Side-chain changes in a nanobody designed against a GntR family transcriptional regulator

The target, a GntR family transcriptional regulator: MLKPDWRDDTPIYRQLQDKIKAAILEGSLQEGEPLPSVRTVAVELGINPLTASKAYQELVAEGLVERQRGLGMFVKEGARHRLLEEERTHFLRVEWPGVLARIRLLGLDPRALLAALPDDGKDKSSDKEDRPSEKEQDG

The starting nanobody, numbered sequentially along its chain: QWQLVESGGGLVQAGGSLRLSCTASGFTVSSNPMGWYRQTAGNEREWVAFIFSNGRILYADSVKGRFTISRDNAKNTVYLQMNSLKPEDTAVYYCAATDLDTIRKSWGQGTPVTVSS

Backbone model:
């Protein structure tokens, strides 16, 4: 019996849901492609069938997968686009403010960081800033 | 390590037949979803046929009635019997196995199929 390395800080159904979303985003699961049944997933991952069913129900509710009667579960057309929109919104609303706060804490100027993006330019930097300790930028 | 090796591709006249084979190592074909995909130049791979661990089989509409997927557990091999081939079936055919632990696919290197008019 195979047993994935489930984290303890998140419900198992959420972790399964996140694995499927990641696979759709990266292209491992293509739109229109069939998915394993709830029963198959539960058996192979060693989890409660109700847990697997809840993950699939949530994916259906989000418009990412669909049940086709007699055929099982499929990745829905448009699922990747929908996920990309959600990920962009989450990044801008939730993650980006924290990045900005960190940039300010380190004494960096966000506009200078963006202007220094590596489209290779040869820059004539002006030496009026304190001390740039640049590092990472949000891409 | 999961490995998949396809064979059986080649050049065939329209209306002809080919049988593709996919031999697996590192896992068993009976315990994992197995599928055939195909890809033409400049396009994404598209699924063609699936066989699941419980034996359920699905085909894409474009190949129903012409292609048959099967497996031989003793040889750890999945087959795609392709009959009544058409020029639009010309593609590189790939075998894939789905690892249910990660929801990721392992792919073979592909076997080209050319159907001439």
């Amino acid at each position: 019996m195979l047993k994935p390395d489930w984290r303890d800080d998140t419900p198992i159904y959420r972790q399964l849901q996140d694995k499927i979303k990641a696979a759709i985003l990266e292209g491992s699961l293509q739109e229109g492609e069939p998915l394993p049944s709830v029963r198959t997933v539960a058996v192979e991952l060693g989890i409660n069938p109700l847990t697997a069913s809840k993950a699939y129900q949530e994916l259906v509710a989000e418009g990412l997968v669909e049940r086709q009667r007699g055929l099982g579960m499929f990745v829905k057309e448009g699922a990747r686009h929908r996920l990309l929109e959600e990920e962009r919104t989450h990044f801008l609303r939730v993650e980006w403010p924290g990045v900005l706060a960190r940039i300010r804490l380190l004494g960096l100027d966000p506009r200078a960081l963006l202007a220094a993006l590596p489209d290779d330019g040869k820059d004539k930097s002006s030496d009026k800033e304190d001390r740039p300790s640049e590092k990472e930028q949000d891409g | 390590q999961w490995q998949l090796v396809e064979s059986g591709g080649g050049l065939v006249q329209a209306g002809g037949s080919l049988r593709l084979s996919c031999t697996a190592s590192g896992f068993t074909v009976s315990s994992n979803p197995m599928g055939w995909y195909r890809q033409t130049a400049g396009n994404e791979r598209e699924w063609v046929a699936f066989i699941f661990s419980n034996g359920r089989i699905l085909y894409a509409d474009s190949v129903k009635g012409r292609f048959t997927i099967s497996r031989d557990n003793a040889k750890n091999t999945v087959y795609l019997q392709m009959n009544s081939l058409k020029p639009e079936d010309t593609a590189v055919y790939y075998c894939a196995a789905t690892d249910l632990d990660t929801i990721r696919k392992s792919w073979g290197q592909g076997t080209p199929v050319t159907v001439s008019s």

All structures and effects on binding described here are computed predictions, not laboratory measurements.

1. The first candidate makes two mutations in the nanobody's CDR2 loop, Phe50→Leu and Phe52→Tyr. Phe50 rests against the target's Glu33 and Pro34, while Phe52 covers Pro34, Leu35 and Pro36 of the same target loop. Predicted binding is reduced, and the starting design stays. The candidate cannot be placed reliably on the target, so its contacts are unknown, and neither mutation can be blamed alone.

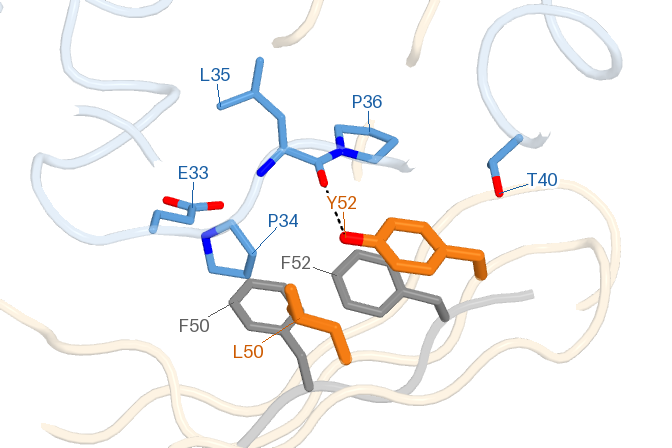
Phe50→Leu and Phe52→Tyr beside target Glu33, Pro34, Leu35 and Pro36, with old side chains in gray, new ones in orange and target residues in blue. Here and below, any dashes link polar atoms that lie close in one sampled model; only those that persist from model to model count as bonds in the text.

2. Next come Pro33→Phe in CDR1 and Leu58→Ile in CDR2. The binder's Pro33 only grazes target Pro36, whereas Leu58 sits against target Pro34, Leu71 and Phe74. The pair underperforms in silico and is dropped. No trustworthy model of the complex emerges, which leaves open whether the bulky ring, the altered branching or both are responsible.

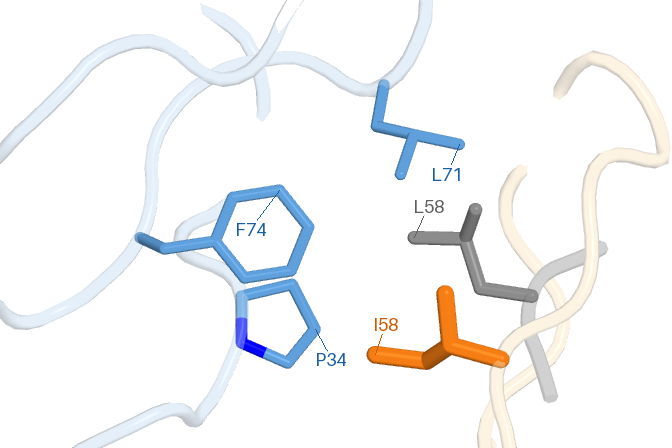
Leu58→Ile with target Pro34, Leu71 and Phe74.

3. Leu58→Tyr changes only the CDR2 leucine that meets target Pro34, Leu71 and Phe74. Predicted binding is improved, making this the best design so far. Tyrosine keeps those partners and adds a hydrogen bond to the backbone of Leu71, while the binder's framework residue Trp47 gains a backbone hydrogen bond to target Gln30. A ring tipped with a hydroxyl may suit this mix of nonpolar side chains and accessible backbone, at least in the present sequence.

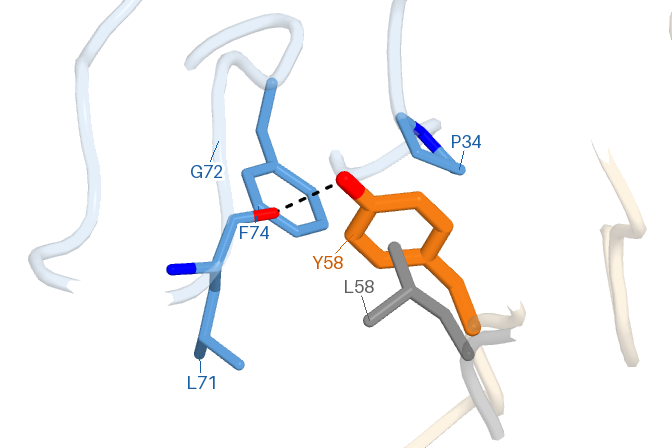
Leu58→Tyr among target Pro34, Leu71, Gly72 and Phe74.

4. Arg56→Asn shortens a CDR2 side chain that lies along target Leu71 and hydrogen bonds to the backbone of Gly70 and Leu71. Predicted binding is essentially unchanged, and arginine is retained. The asparagine makes no lasting contact with the target, so the contacts alone do not explain the tie. Perhaps the arginine's bonds are worth little more than those it could make with water.

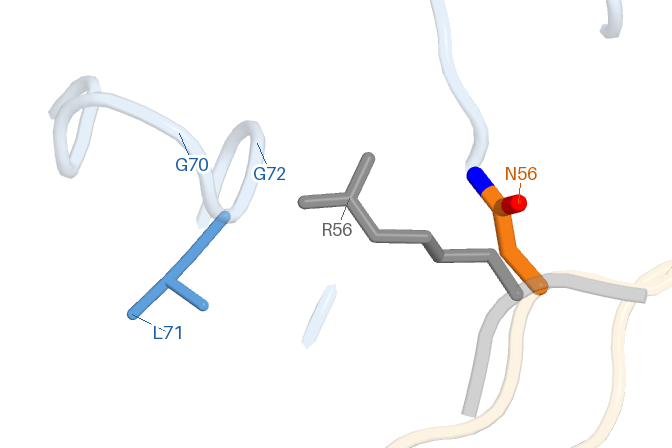
Arg56→Asn next to target Gly70, Leu71 and Gly72.

5. In CDR3, Ile103→Tyr replaces a residue that touches target Ala23 and Leu29. The candidate outperforms the best design so far in silico and takes its place. Tyr103 contacts Leu16 and Ile20 on a target helix, along with Leu29 and Pro36, and forms a backbone hydrogen bond with target Ser28. The larger ring probably fills the hydrophobic space between helix and loop more completely than isoleucine does.

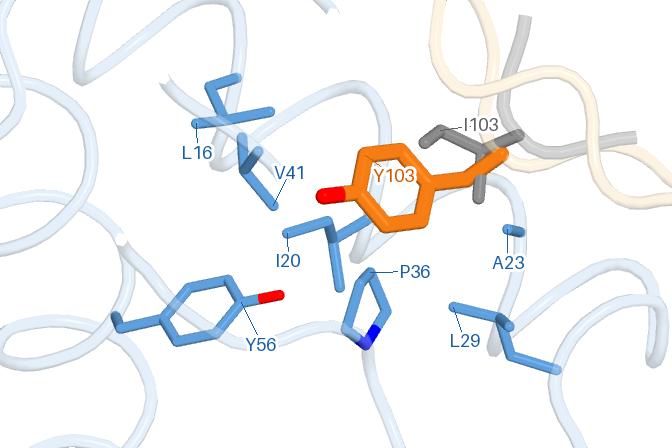
Ile103→Tyr surrounded by target Leu16, Ile20, Ala23, Leu29 and Pro36.

6. Asp101→Ser removes a negative charge from CDR3, where the aspartate leans on target Pro4 and makes a backbone hydrogen bond to Lys19. The two designs come out about level in silico, so Asp101 stays. Serine preserves both interactions, which suggests that neither depends on an acidic side chain.

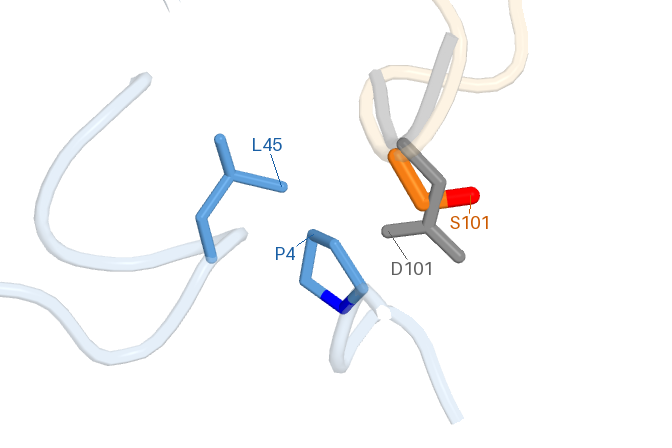
Asp101→Ser near target Pro4 and Leu45.

7. This candidate combines Asp101→Pro and Tyr103→Leu in CDR3. The aspartate contacts target Pro4 and Lys19, and the tyrosine ring lies among target Leu16, Ile20, Leu29 and Pro36. Together the mutations reduce predicted binding, and neither is kept. Pro101 touches target Pro4 and Leu45 but loses the bond to Lys19, plausibly because proline has no backbone NH and restricts the loop. Leu103 settles against target Lys19, Ile20 and Ala23. Elsewhere, the binder's Leu100 picks up target Pro36, but its Ser53, Asn54 and Lys105 lose hydrogen bonds to target Glu44, Thr40 and Ser28, respectively. The cost may therefore be spread across the interface.

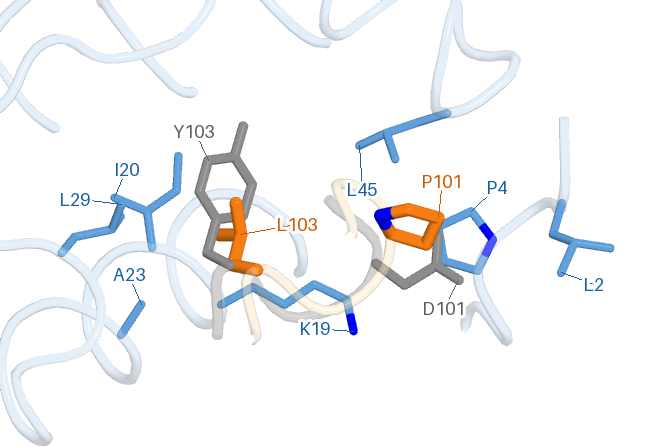
Asp101→Pro and Tyr103→Leu with target Pro4, Lys19, Ile20, Ala23 and Leu45.

8. Tyr103→Leu now comes alone, taking the ring away from target Leu16, Ile20, Leu29 and Pro36. Predicted binding is reduced, so tyrosine remains. Leucine keeps the backbone bond to target Ser28 and lies along the helix at Lys19, Ile20 and Ala23, but it no longer reaches Leu16, Leu29 or Pro36. As with isoleucine, being hydrophobic seems insufficient without the reach of an aromatic ring.

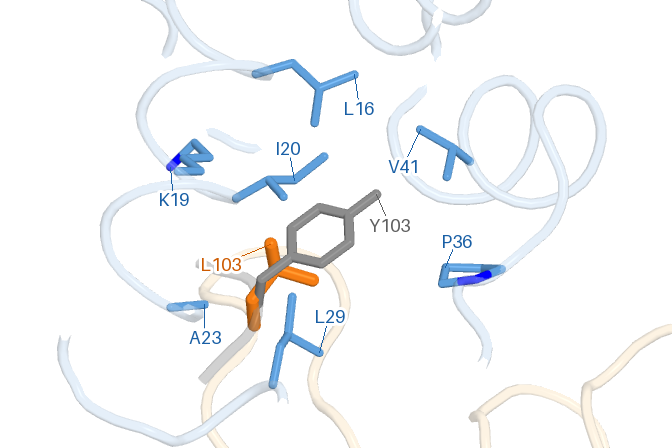
Tyr103→Leu among target Leu16, Lys19, Ile20, Ala23, Leu29 and Pro36.

9. Two CDR3 neighbors change together, Tyr103→Phe and Arg104→Met. Tyr103 occupies the hydrophobic patch around target Ile20, and Arg104 forms a salt bridge with target Glu26. The result is improved predicted binding, and both mutations carry forward. Phe103 keeps the ring's packing partners without the backbone bond to Ser28, while Met104 lies against Ala22, Ala23 and Glu26 on the target helix. Covering the small alanines may be worth more than the salt bridge, although the gain cannot be assigned to either mutation separately.

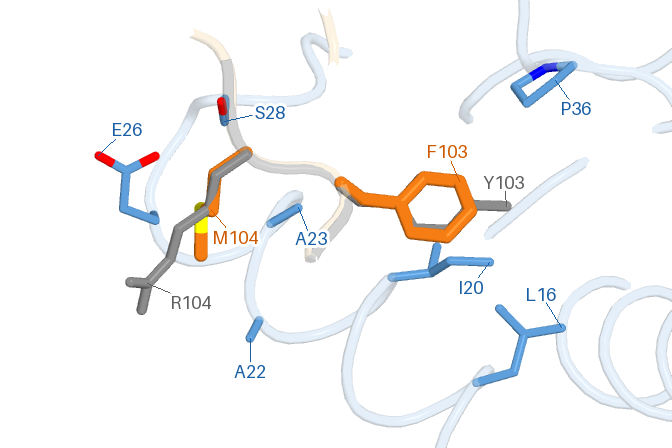
Tyr103→Phe and Arg104→Met beside target Leu16, Ile20, Ala22, Ala23, Glu26 and Pro36.

10. Tyr58→Asp in CDR2 is paired with Phe103→Tyr in CDR3. Tyr58 touches target Pro34 and Phe74 and bonds to the Leu71 backbone, while Phe103 sits in the hydrophobic patch. This candidate underperforms by a wide margin in silico and is discarded. Asp58 retains only Pro34, and the binder's Arg56 loses its bond to target Gly70. Tyr103 keeps the ring contacts and adds hydrogen bonds to the target's Ser28 and Tyr56. A short, charged side chain on a nonpolar surface makes Asp58 the likelier cause, though it is not tested alone.

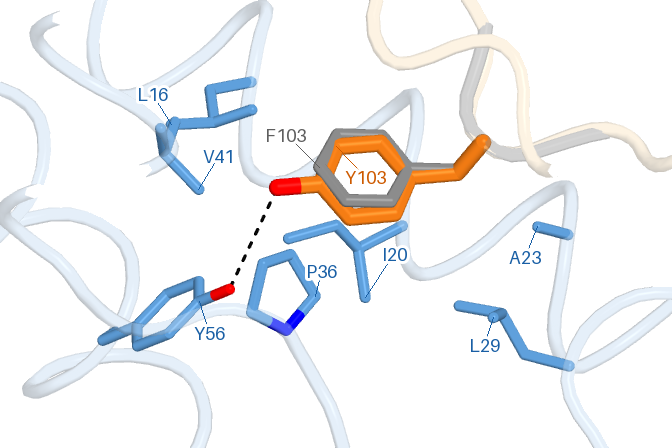
Phe103→Tyr with target Leu16, Ile20, Leu29, Pro36 and Tyr56.

11. The next mutations are Ser31→His in CDR1 and Asp101→Arg in CDR3. Ser31 just brushes target Glu44, and Asp101 contacts target Pro4 and Lys19. In silico the pair outperforms the best design so far, and both are adopted. His31 rests against Glu44 and hydrogen bonds to it. Arg101 keeps the backbone bond to Lys19 and stretches along target Leu2, Lys3 and Pro4. Both longer side chains reach surface that was little used, so either or both could account for the gain.

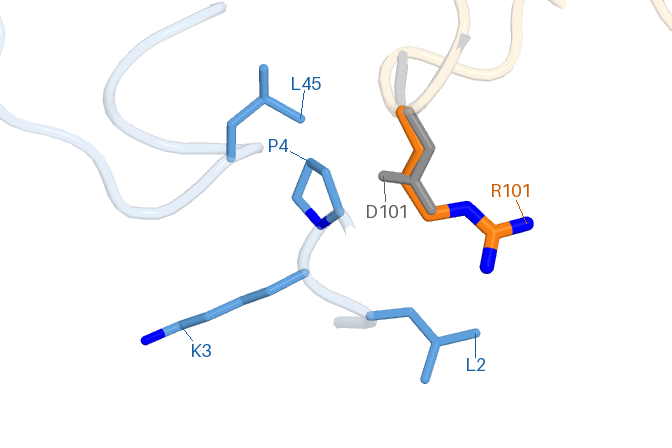
Asp101→Arg alongside target Leu2, Lys3, Pro4 and Leu45.

12. Phe52→Trp enlarges the CDR2 ring over target Pro34, Leu35 and Pro36, while Met104→Ser shortens the CDR3 side chain on target Ala22, Ala23 and Glu26. Predicted binding is sharply reduced, and neither mutation survives. Trp52 has the same partners as phenylalanine, and the binder's Leu100 gains contact with Pro36, but Ser104 leaves the helix and only skims target Ser28. Uncovering that helix plausibly explains part of the loss.

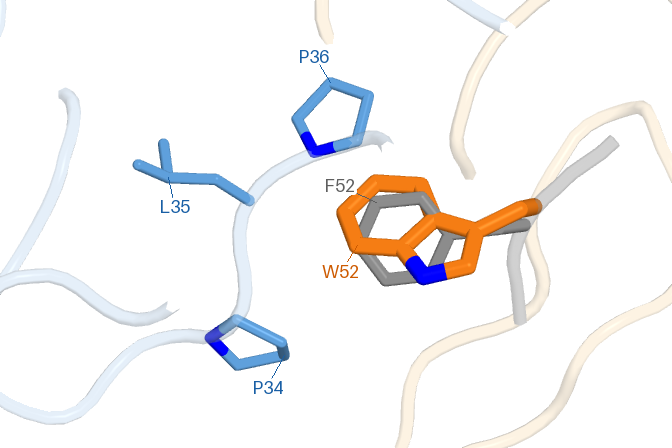
Phe52→Trp over target Pro34, Leu35 and Pro36.

13. Tyr58→Leu restores the starting CDR2 residue, replacing a ring that contacts target Pro34, Leu71 and Phe74 and bonds to the Leu71 backbone. There is little change in predicted binding, and tyrosine stays. Leucine holds on to Pro34 and Leu71 but gives up Phe74 and the hydrogen bond. Tyrosine's advantage in candidate 3 thus seems to depend on context, perhaps mattering less now that CDR1 and CDR3 make more contact.

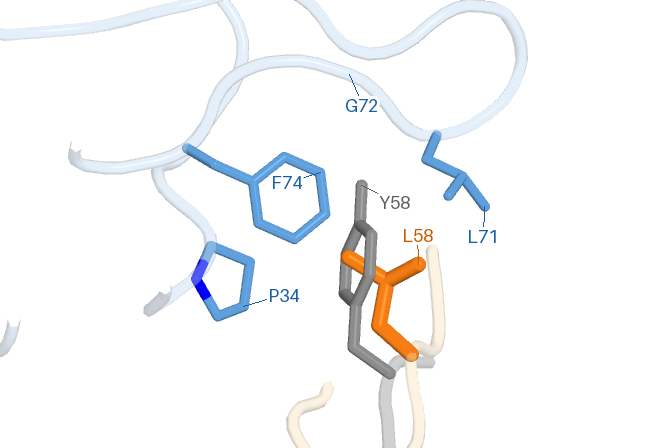
Tyr58→Leu near target Pro34, Leu71, Gly72 and Phe74.

14. Phe52→Trp is tried by itself, at the CDR2 position covering target Pro34, Leu35 and Pro36. It underperforms in silico, so phenylalanine is kept. The partners are the same and offer no explanation, though the larger ring may fit them less comfortably. The loss is smaller than in candidate 12, which suggests that Met104→Ser carries a cost of its own there.

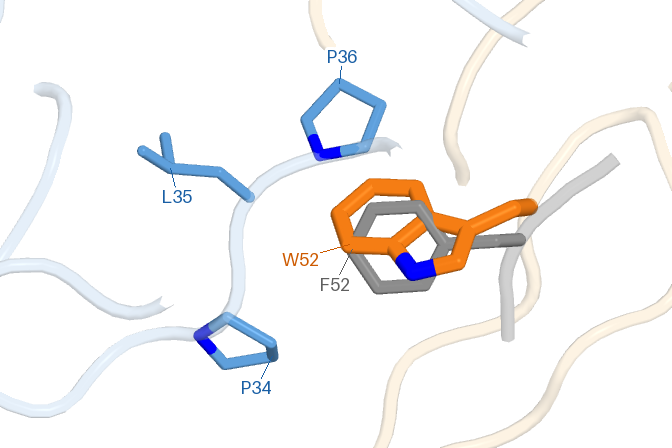
The single mutation Phe52→Trp against target Pro34, Leu35 and Pro36.

15. Arg101→Leu and Lys105→Arg both alter CDR3. Arg101 runs along target Leu2, Lys3 and Pro4, while Lys105 forms a salt bridge with target Glu33 and hydrogen bonds with Ser28. Predicted binding is greatly reduced, and the pair is set aside. Leu101 loses Lys3 but keeps its other contacts. Arg105 preserves the salt bridge and still touches and bonds to Ser28, although a backbone hydrogen bond there disappears. These modest differences do not readily explain so large a drop.

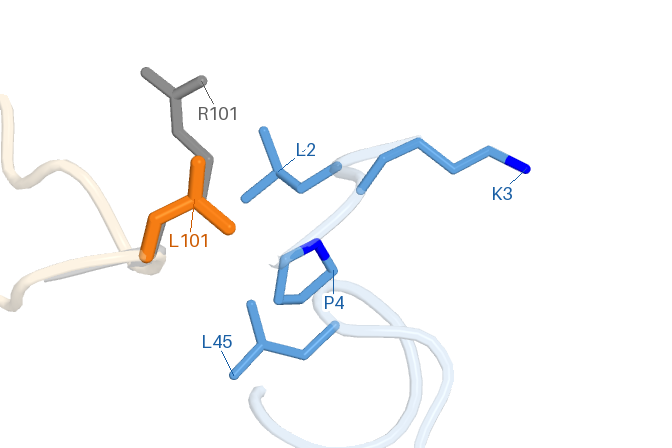
Arg101→Leu with target Leu2, Lys3, Pro4 and Leu45.

16. Phe52→Leu in CDR2 comes with Phe103→Tyr in CDR3. The first ring covers target Pro34, Leu35 and Pro36, and the second meets target Leu16, Ile20, Leu29 and Pro36. The combination underperforms in silico, leaving both phenylalanines in place. Leu52 makes only glancing contact with Leu35 and Pro36, and the binder's Tyr58 loses its packing against target Leu71. Tyr103 keeps its partners and adds the backbone bond to Ser28, so thinner packing at position 52 is the more likely cause.

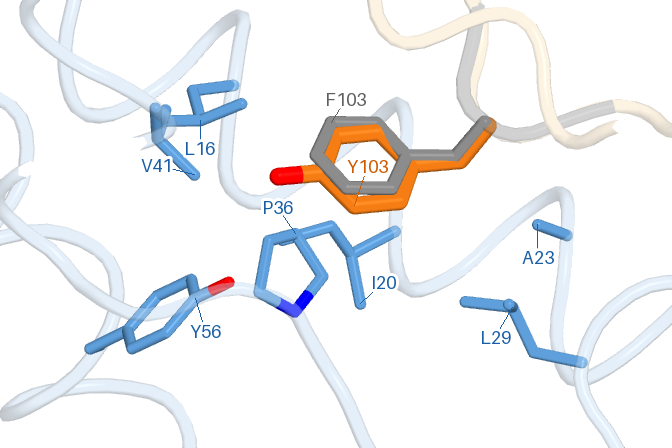
Phe103→Tyr amid target Leu16, Ile20, Ala23, Leu29 and Pro36.

17. Asn54→Glu in CDR2 and Phe103→Lys in CDR3 each introduce a charge. Asn54 lightly touches target Ser37 and Thr40, whereas Phe103 nestles among target Leu16, Ile20, Leu29 and Pro36. Predicted binding is severely reduced, and both mutations are rejected. The candidate has no dependable placement on the target from which to read contacts. Burying lysine in a hydrophobic patch would be expected to be costly, but the glutamate may also contribute.

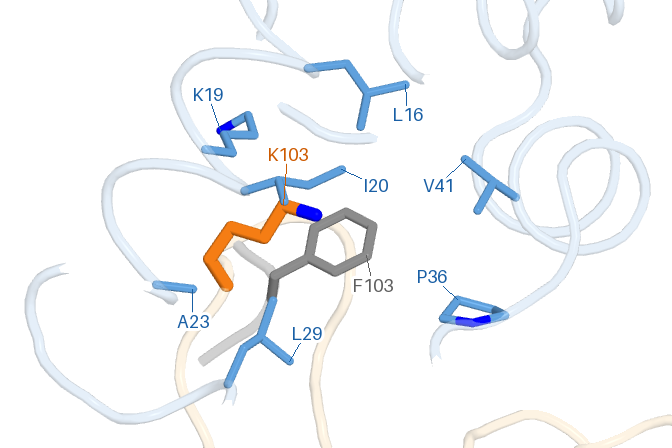
Phe103→Lys, with the variant overlaid on the earlier design's pose, among target Leu16, Ile20, Leu29 and Pro36.

The best design overall is candidate 11, which carries Ser31→His, Leu58→Tyr, Asp101→Arg, Ile103→Phe and Arg104→Met. It far outperforms the starting nanobody in silico, and its interface is predicted with confidence.

Its sequence is: QWQLVESGGGLVQAGGSLRLSCTASGFTVSHNPMGWYRQTAGNEREWVAFIFSNGRIYYADSVKGRFTISRDNAKNTVYLQMNSLKPEDTAVYYCAATDLRTFMKSWGQGTPVTVSS

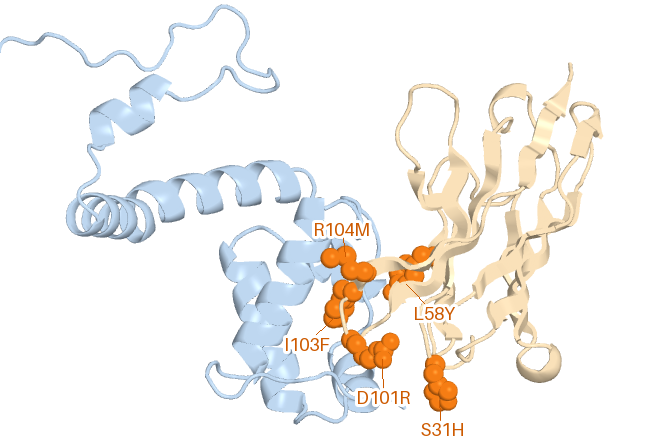
The whole final complex, with the target in pale blue, the binder in pale orange and the side chains that differ from the start as orange spheres.

Against this target, the predictions favor well-fitted aromatic rings on two adjoining surfaces. Binder position 103 does best with phenylalanine or tyrosine, which span target Leu16, Ile20, Leu29 and Pro36; the two are never compared in isolation. The binder's Phe50 and Phe52 cover the target loop from Glu33 to Pro36, and every candidate that replaces Phe52 underperforms. Nearby, position 58 accepts tyrosine or leucine against target Pro34 and Leu71, with tyrosine ahead only in the earlier sequence.

Around that core, the favored design has Met104 over the target's helix alanines, Arg101 along its N-terminus and His31 at its Glu44, although each arrives as part of a pair. It also keeps Lys105 on target Ser28 and Glu33, and the framework residues Tyr37, Arg45 and Trp47 around target Gln30 and Glu33. The binder's Arg56 appears replaceable despite its hydrogen bonds.

The predictions argue against smaller aliphatic side chains at 103 and tryptophan at 52. With less certainty, because the mutations come in pairs, they also discourage a charge at 58 or 103, leucine at 52, serine at 104, and leucine at 101 combined with arginine at 105.